# Side-chain swaps in a minibinder against a Gilliamella four helix bundle protein

The binder covered a helical surface of its target, a four helix bundle protein from Gilliamella. This surface combined aliphatic and aromatic side chains with small residues such as glycine, serine and threonine, and it included several lysines and acidic groups.

Target sequence: MHNKLTNPTQSTFVQPKIFNDLVTLYQCYWQTHCHLPKSFKFTTGEAILTELTGAIRFAVLSNIVDRDNTEECQSAVKQLQLIRASLDVIKGLLCVGWKMKMISHGAFASFNQSIDNIQKQTTGWQRWFMAQVDDEDLN

Starting minibinder, 68 residues long: DDDDDDLDGFSDEDFMEELKSPGGIAILEALLERMDRKMDEVFDDEEDREEVEKLRAQLKELYDELKQ

Predicted starting complex, target first:
Amino acid sequence: MHNKLTNPTQSTFVQPKIFNDLVTLYQCYWQTHCHLPKSFKFTTGEAILTELTGAIRFAVLSNIVDRDNTEECQSAVKQLQLIRASLDVIKGLLCVGWKMKMISHGAFASFNQSIDNIQKQTTGWQRWFMAQVDDEDLN
Amino acid sequence: DDDDDDLDGFSDEDFMEELKSPGGIAILEALLERMDRKMDEVFDDEEDREEVEKLRAQLKELYDELKQ
Repeated sequence: MHNKLTNPTQSTFVQPKIFNDLVTLYQCYWQTHCHLPKSFKFTTGEAILTELTGAIRFAVLSNIVDRDNTEECQSAVKQLQLIRASLDVIKGLLCVGWKMKMISHGAFASFNQSIDNIQKQTTGWQRWFMAQVDDEDLN
Repeated sequence: DDDDDDLDGFSDEDFMEELKSPGGIAILEALLERMDRKMDEVFDDEEDREEVEKLRAQLKELYDELKQ
């Protein structure tokens, strides 16, 4: 892993995977969302959708940065941190939904697994961007 | 408790641990505030208002328990 730097297309594959995983999480949550009672759907459910949409937006913005531009890479690091923050919020909101019997046990487990996987990917992607900034000084 | 927790392993104790974090309490505070905002904007029907009030009371009770 640590020595595949000469194949920098790794960032390209990682970026589409995080985006695809976030969209898949959105699709899975949408199926649950459509069955929520109004009182929960338009409060907690909308909060979850808002956070998911924001996370997807930040994933797109991180994907289109100019990797030769240090300032843009630094912005991508911040955006990845915002993705993780949003996922933490979503996890808590889903936890509330599970406790309130609005989200099935199986769905809750699946959401948590997907979120944990995405959070690991954002951490790796962030380290990659930070390495690109530092590697600019290495000839 | 639920009867279907065998493979998942997630229990009420895991749920409480998840929400006891400062982030979990902050999420509940934000959610209660959102419910108050949405009450006036979205729920005009008496049935809907009653349902939101019931949910809010459950969330408030949970929040008070965790804040102890």

All structures and binding outcomes described here were predicted by computation, and none was measured.

In the starting model, the binder's first helix laid F15 against target C95, W98 and K99. Its second helix placed I27 on target V89, G92 and L93, then ran past target T43 and T44. Binder F43 reached the target from the following loop, and the third helix brought L55, Q58 and L59 to target M100.

## 1. L31F+E51N

The double swap L31F+E51N ranked worse than the starting design. Binder L31, in helix 2, had rested on target T44, while E51 in helix 3 only grazed target S39. The variant could not be placed reliably. An aromatic ring may have been too bulky at position 31, but neither swap was tested alone.

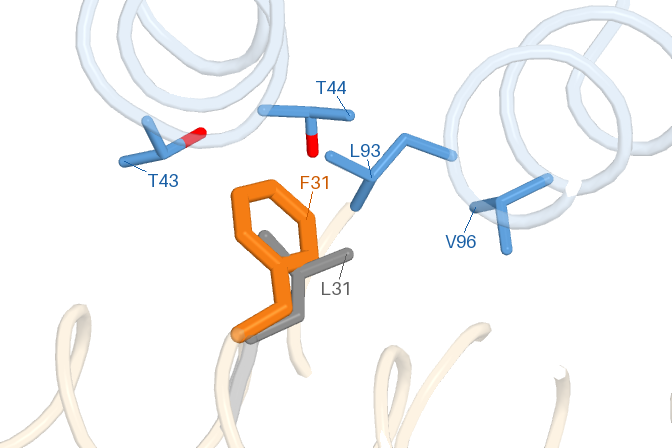
Overlay of L31F near target T43, T44, L93 and V96, with the old side chain gray, the new one orange and the target residues blue. Throughout, dashed lines are the polar contacts of just the one model drawn; the description keeps to bonds found in a majority of the models.

## 2. D2L+F15L+F43Y+E51I

Together, D2L+F15L+F43Y+E51I were predicted to impair binding. Binder D2 and E51 had made little or no contact, whereas F15 lay on target C95, W98 and K99, and F43 on target K38, S39, F42 and T43. No dependable pose emerged, so the phenylalanine swaps were suspects only because of their former contacts.

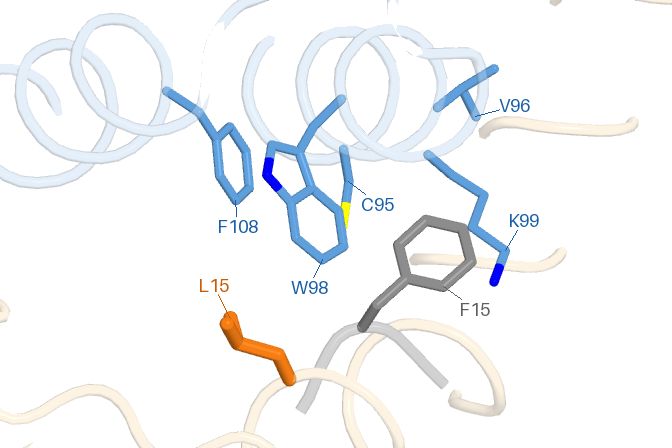
Overlay of F15L beside target C95, W98 and K99.

## 3. D3E

D3E ranked about the same as the starting design and was not kept. Neither acid at this loop position held a steady contact with the target, which probably explained why an extra methylene group mattered so little.

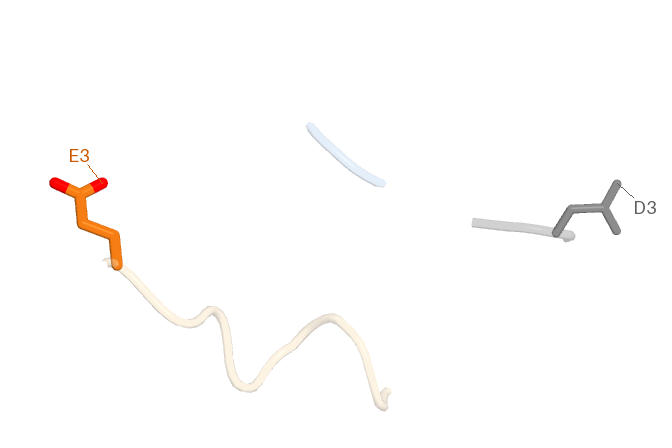
Overlay of D3E, with no target residue close enough to draw.

## 4. L31A+F43A

The calculation disfavored L31A+F43A. Alanine removed most of the side chain that binder L31 had set against target T44, along with the ring that F43 had pressed on target K38, S39, F42 and T43. The variant had no trustworthy pose, plausibly because too much nonpolar surface was gone.

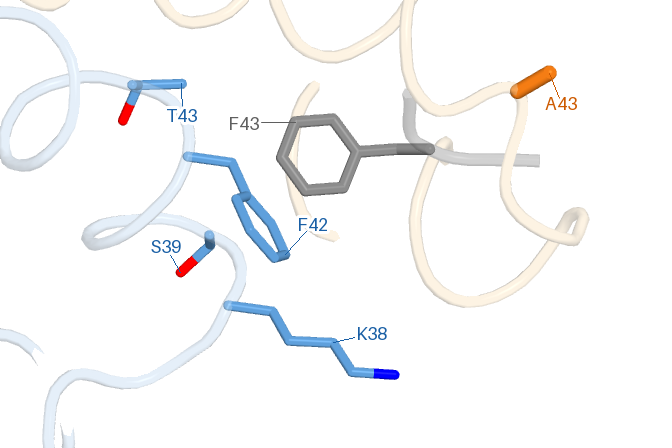
Overlay of F43A against target K38, S39, F42 and T43.

## 5. L59F

With L59F, predicted affinity fell. The leucine in binder helix 3 had leaned on target M100, and with phenylalanine there the complex could not be modelled with confidence. Both residues are hydrophobic, so size or shape was the likelier difficulty.

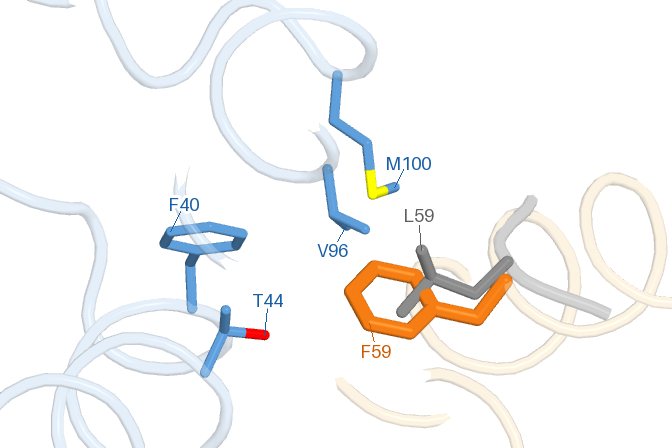
L59F among target F40, T44, V96 and M100.

## 6. I27K+L31T

The I27K+L31T variant was predicted to bind more weakly. In binder helix 2, I27 had covered target V89, G92 and L93, and L31 had met target T44. No convincing placement remained. Burying a charge or a hydroxyl without a partner is costly, which may have counted against either swap.

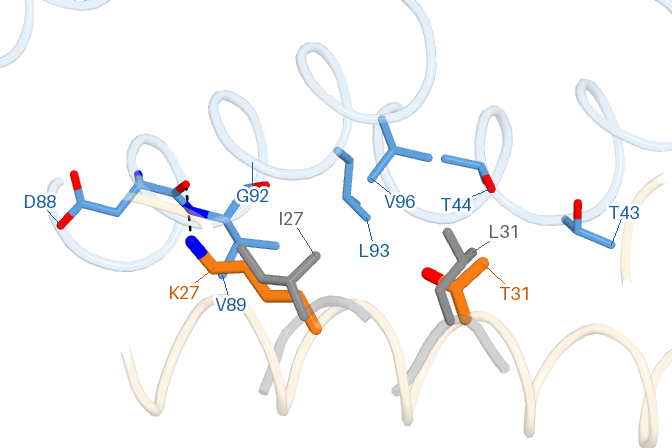
I27K+L31T facing target T44, V89, G92 and L93.

## 7. P22L

P22L ranked far better and became the best design so far. The proline in binder helix 1 had made no lasting contact, but leucine reached target D88, K91 and G92. Glycine leaves room on a helix surface, and even charged side chains offer carbon atoms for packing. The gain probably came from covering that patch, although removing a proline may also have steadied the helix.

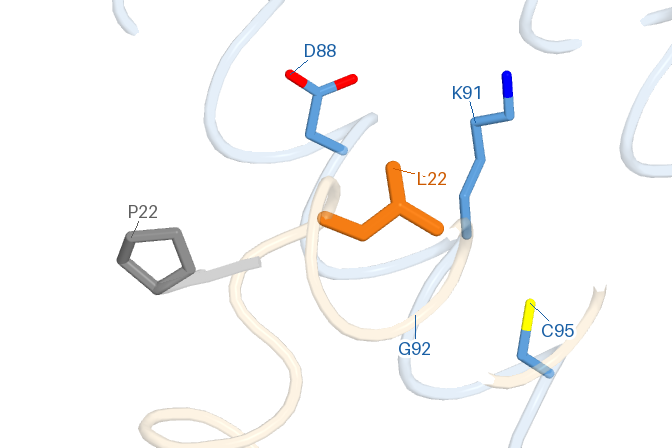
Overlay of P22L near target D88, K91, G92 and C95.

## 8. L19E+L22I+L31I+L62G

Predicted affinity fell sharply with L19E+L22I+L31I+L62G. Binder L19 and L22 had both touched target G92, L31 had met target T44, and L62 had brushed target V96 and M100. The new contacts could not be established. A charge at a packing site, branching near the backbone and a helix-loosening glycine were all possible causes.

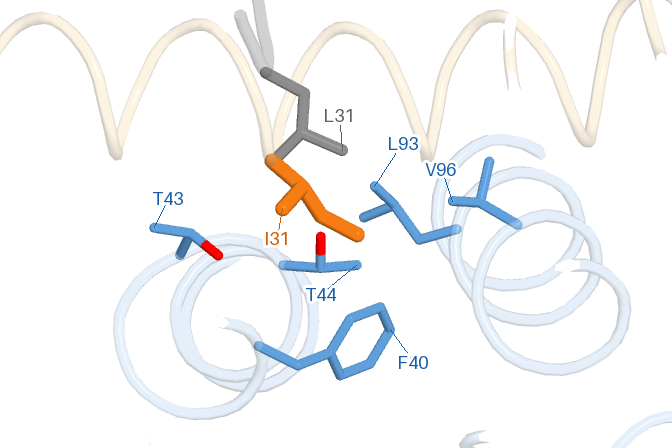
Overlay of L31I near target F40, T44, L93 and V96.

## 9. D3E+F15M

D3E+F15M was predicted to improve binding, and both swaps joined P22L in the best design so far. Binder E3 still had no steady partner. M15 kept the phenylalanine's contacts with target C95, W98 and K99, while binder F10 regained its contact with target F108. Since D3E alone had been neutral in the starting design, a better fit by the flexible methionine was the likelier explanation, though F15M was never tried alone.

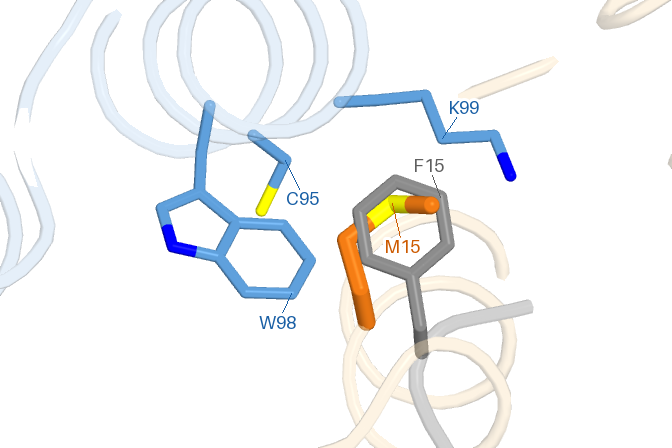
F15M against target C95, W98 and K99.

## 10. M15E+M35F+L55N+Q58F

The calculation strongly disfavored M15E+M35F+L55N+Q58F. Binder E15 formed a salt bridge with target K99 but left C95, and N55 hydrogen-bonded to target S39 but left F40. Binder F35 stayed on target T43, and F58 touched target K99 as well as M100. Elsewhere, binder F10, E18 and F43 lost target F108, K91 and T43, respectively. The new polar bonds apparently did not repay the lost contacts.

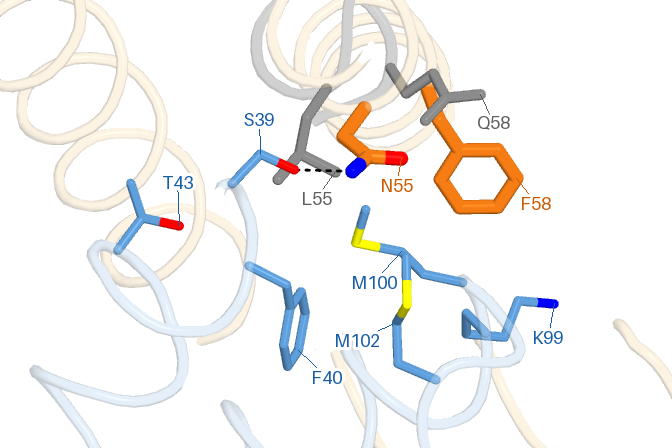
L55N+Q58F near target S39, F40, K99 and M100.

## 11. L22A+R34Q+F43Q+L59F

L22A+R34Q+F43Q+L59F ranked far worse than the best design so far. Binder A22 touched target C95 in place of D88 and K91. Q34 hydrogen-bonded to the backbone of target T43 but gave up target A47 and a salt bridge to E46, while binder Q43 held none of the ring's former contacts. Binder F59 did find room here, against target F40, V96 and M100. The losses plausibly outweighed that added packing, but no single swap could be blamed.

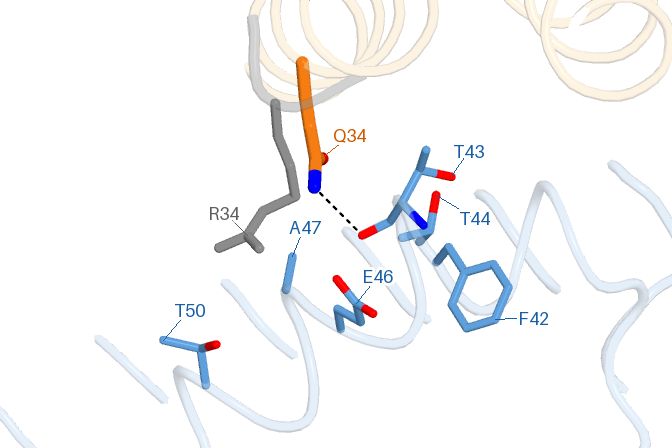
R34Q beside target T43, E46 and A47.

## 12. D8E

Predicted affinity hardly moved with D8E, and the swap was not adopted in this trial. Neither version of this loop residue engaged the target steadily. Binder E51 settled onto target S39, without evident benefit.

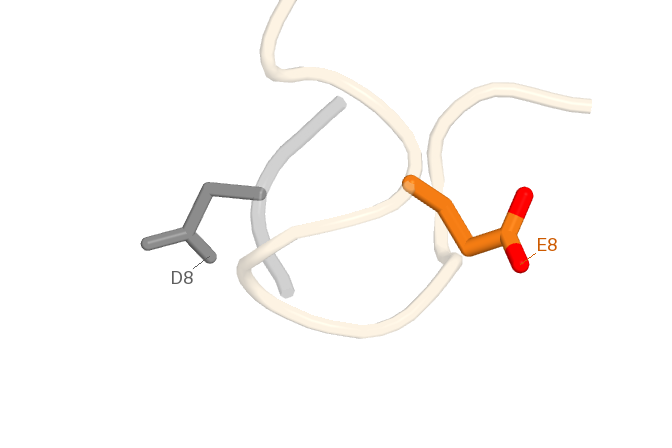
Overlay of D8E, with no target residue within drawing distance.

## 13. R34Y

R34Y was predicted to impair binding. The arginine in binder helix 2 had lain along target T43 and A47 and formed a salt bridge with E46. Tyrosine kept T43 and hydrogen-bonded to E46, but lost A47. A long, flexible, positive side chain seemed to suit this site better than a neutral ring.

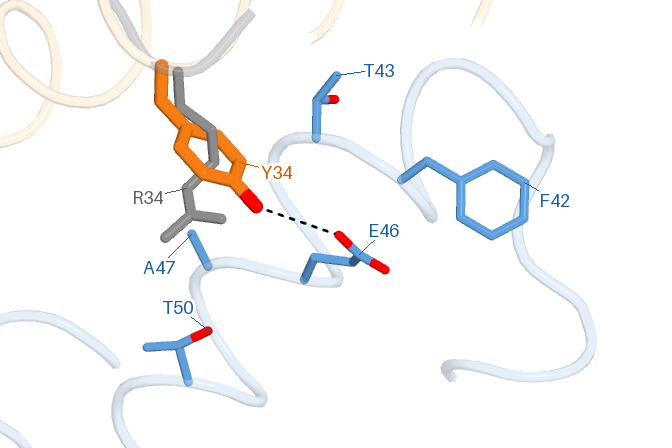
R34Y next to target T43, E46 and A47.

## 14. D2T+D8E+K38A+L59V

The D2T+D8E+K38A+L59V variant was predicted to bind much more tightly, and all its swaps were carried forward. Binder T2 and E8 had no steady target contact. In helix 2, binder K38 had formed a salt bridge with target E46, whereas A38 merely skimmed target F42 and T43. V59 only lightly touched target V96 and M100. Binder L31 gained target V96, while R34 lost its bridge to target E46 and F43 lost target T43.

Smaller side chains may have let the helices settle differently, but the contacts did not explain so large a gain.

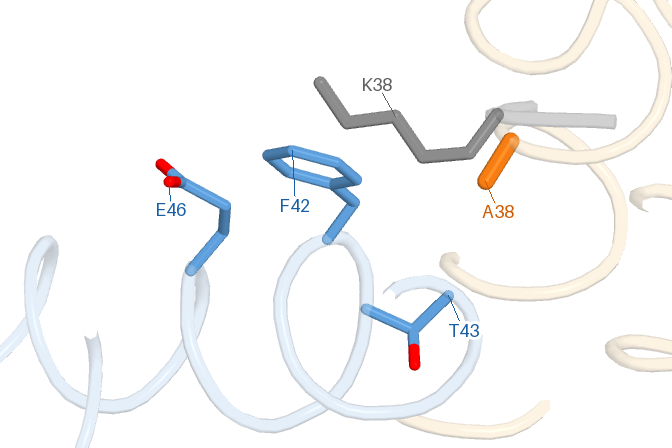
Binder K38A near target F42, T43 and E46.

## 15. D1N+L7Y

D1N+L7Y left the ranking essentially unchanged and was set aside. In the binder's opening loop, position 1 had no steady contact, and Y7 covered target H105, F108 and A109 just as leucine had. That patch appeared to accept either large side chain.

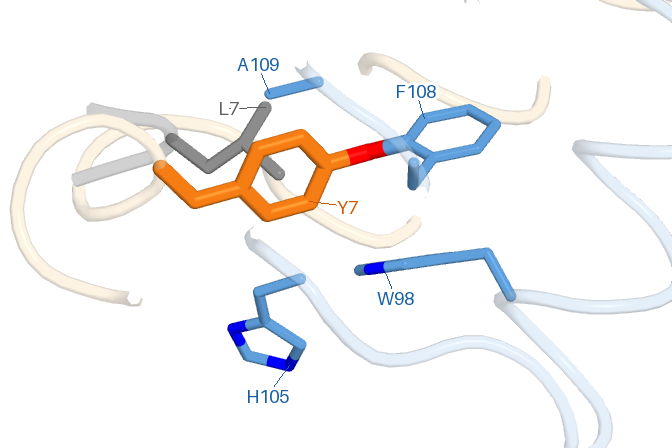
L7Y beside target W98, H105, F108 and A109.

## 16. M15F+L19F+A38K+Q58E

With M15F+L19F+A38K+Q58E, the design was predicted to bind much more weakly. Binder positions 15 and 58 kept their partners, and F19 spread from target G92 onto C95 and V96. Binder K38 and R34 both recovered salt bridges to target E46, but L31 lost target V96. The ring at position 19 may have displaced L31, and two swaps undid parts of earlier favored combinations. Whatever the cause, added contacts did not ensure a better ranking.

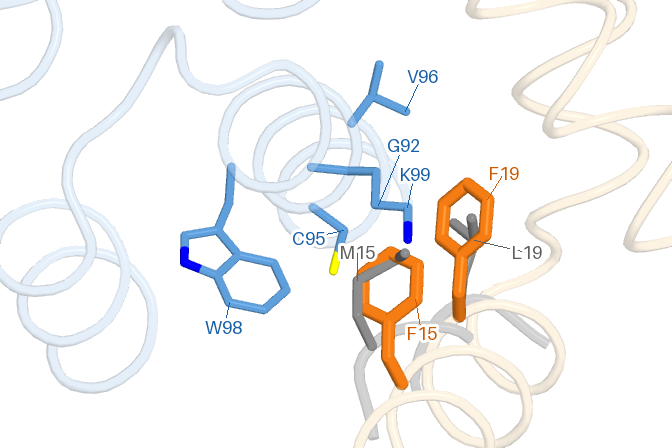
M15F+L19F over target G92, C95, V96, W98 and K99.

## 17. Q58D

The calculation neither favored nor disfavored Q58D, so glutamine stayed. Both residues, in binder helix 3, touched target M100, suggesting that this contact tolerated a shorter, charged side chain.

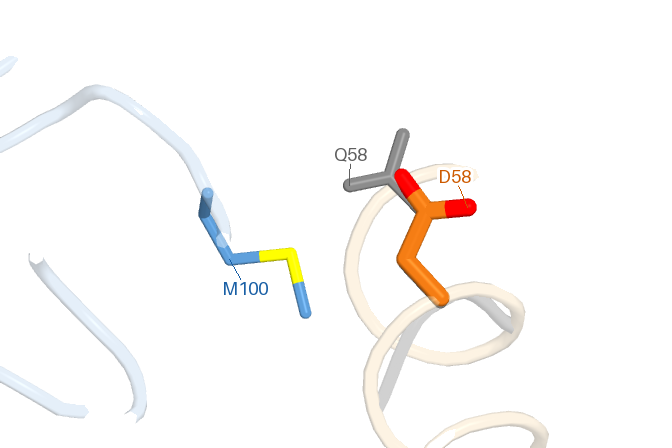
Q58D beside target M100.

## The final design and what this target wanted

The best design overall came from trial 14. It carried D2T+D3E+D8E+F15M+P22L+K38A+L59V, ranked far better than the start and had a confidently predicted interface.

Final sequence: DTEDDDLEGFSDEDMMEELKSLGGIAILEALLERMDRAMDEVFDDEEDREEVEKLRAQVKELYDELKQ

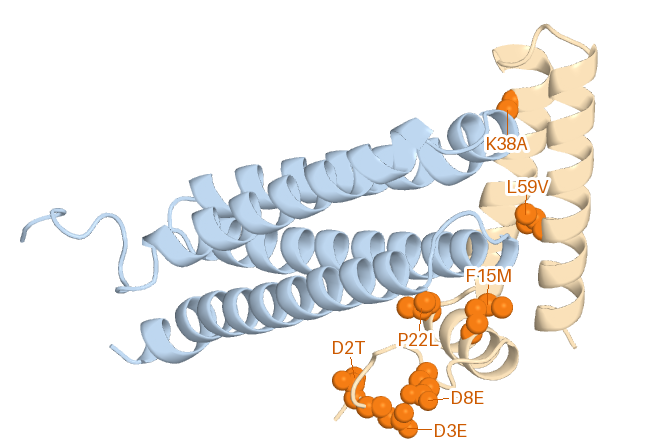
The whole final complex, with the target pale blue, the binder pale orange and the side chains that differ from the start as orange spheres.

The predictions favored nonpolar side chains of well-matched size. The clearest case was leucine at binder position 22, against target D88 and K91. Methionine was probably preferred at position 15, against target C95, W98 and K99. The favored design also kept binder L19 on target G92, I27 on V89 and L93, L31 on T44 and V96, F43 on K38, S39 and F42, and L55 on S39, F40 and M100, although these positions were varied only in combinations.

Arginine was favored over tyrosine at binder position 34. Binder D12, E18 and D48 paired with target K99, K91 and K38, respectively, but were never swapped. Small residues at binder positions 38 and 59 belonged to a strongly favored combination, while positions 3, 7, 8 and 58 tolerated modest changes.

The predictions argued against phenylalanine at position 59, and against combinations that put polar residues or alanine into the main nonpolar contacts, or aromatic rings at positions 19 and 31. In these models, a new salt bridge or hydrogen bond was no dependable substitute for well-fitted packing.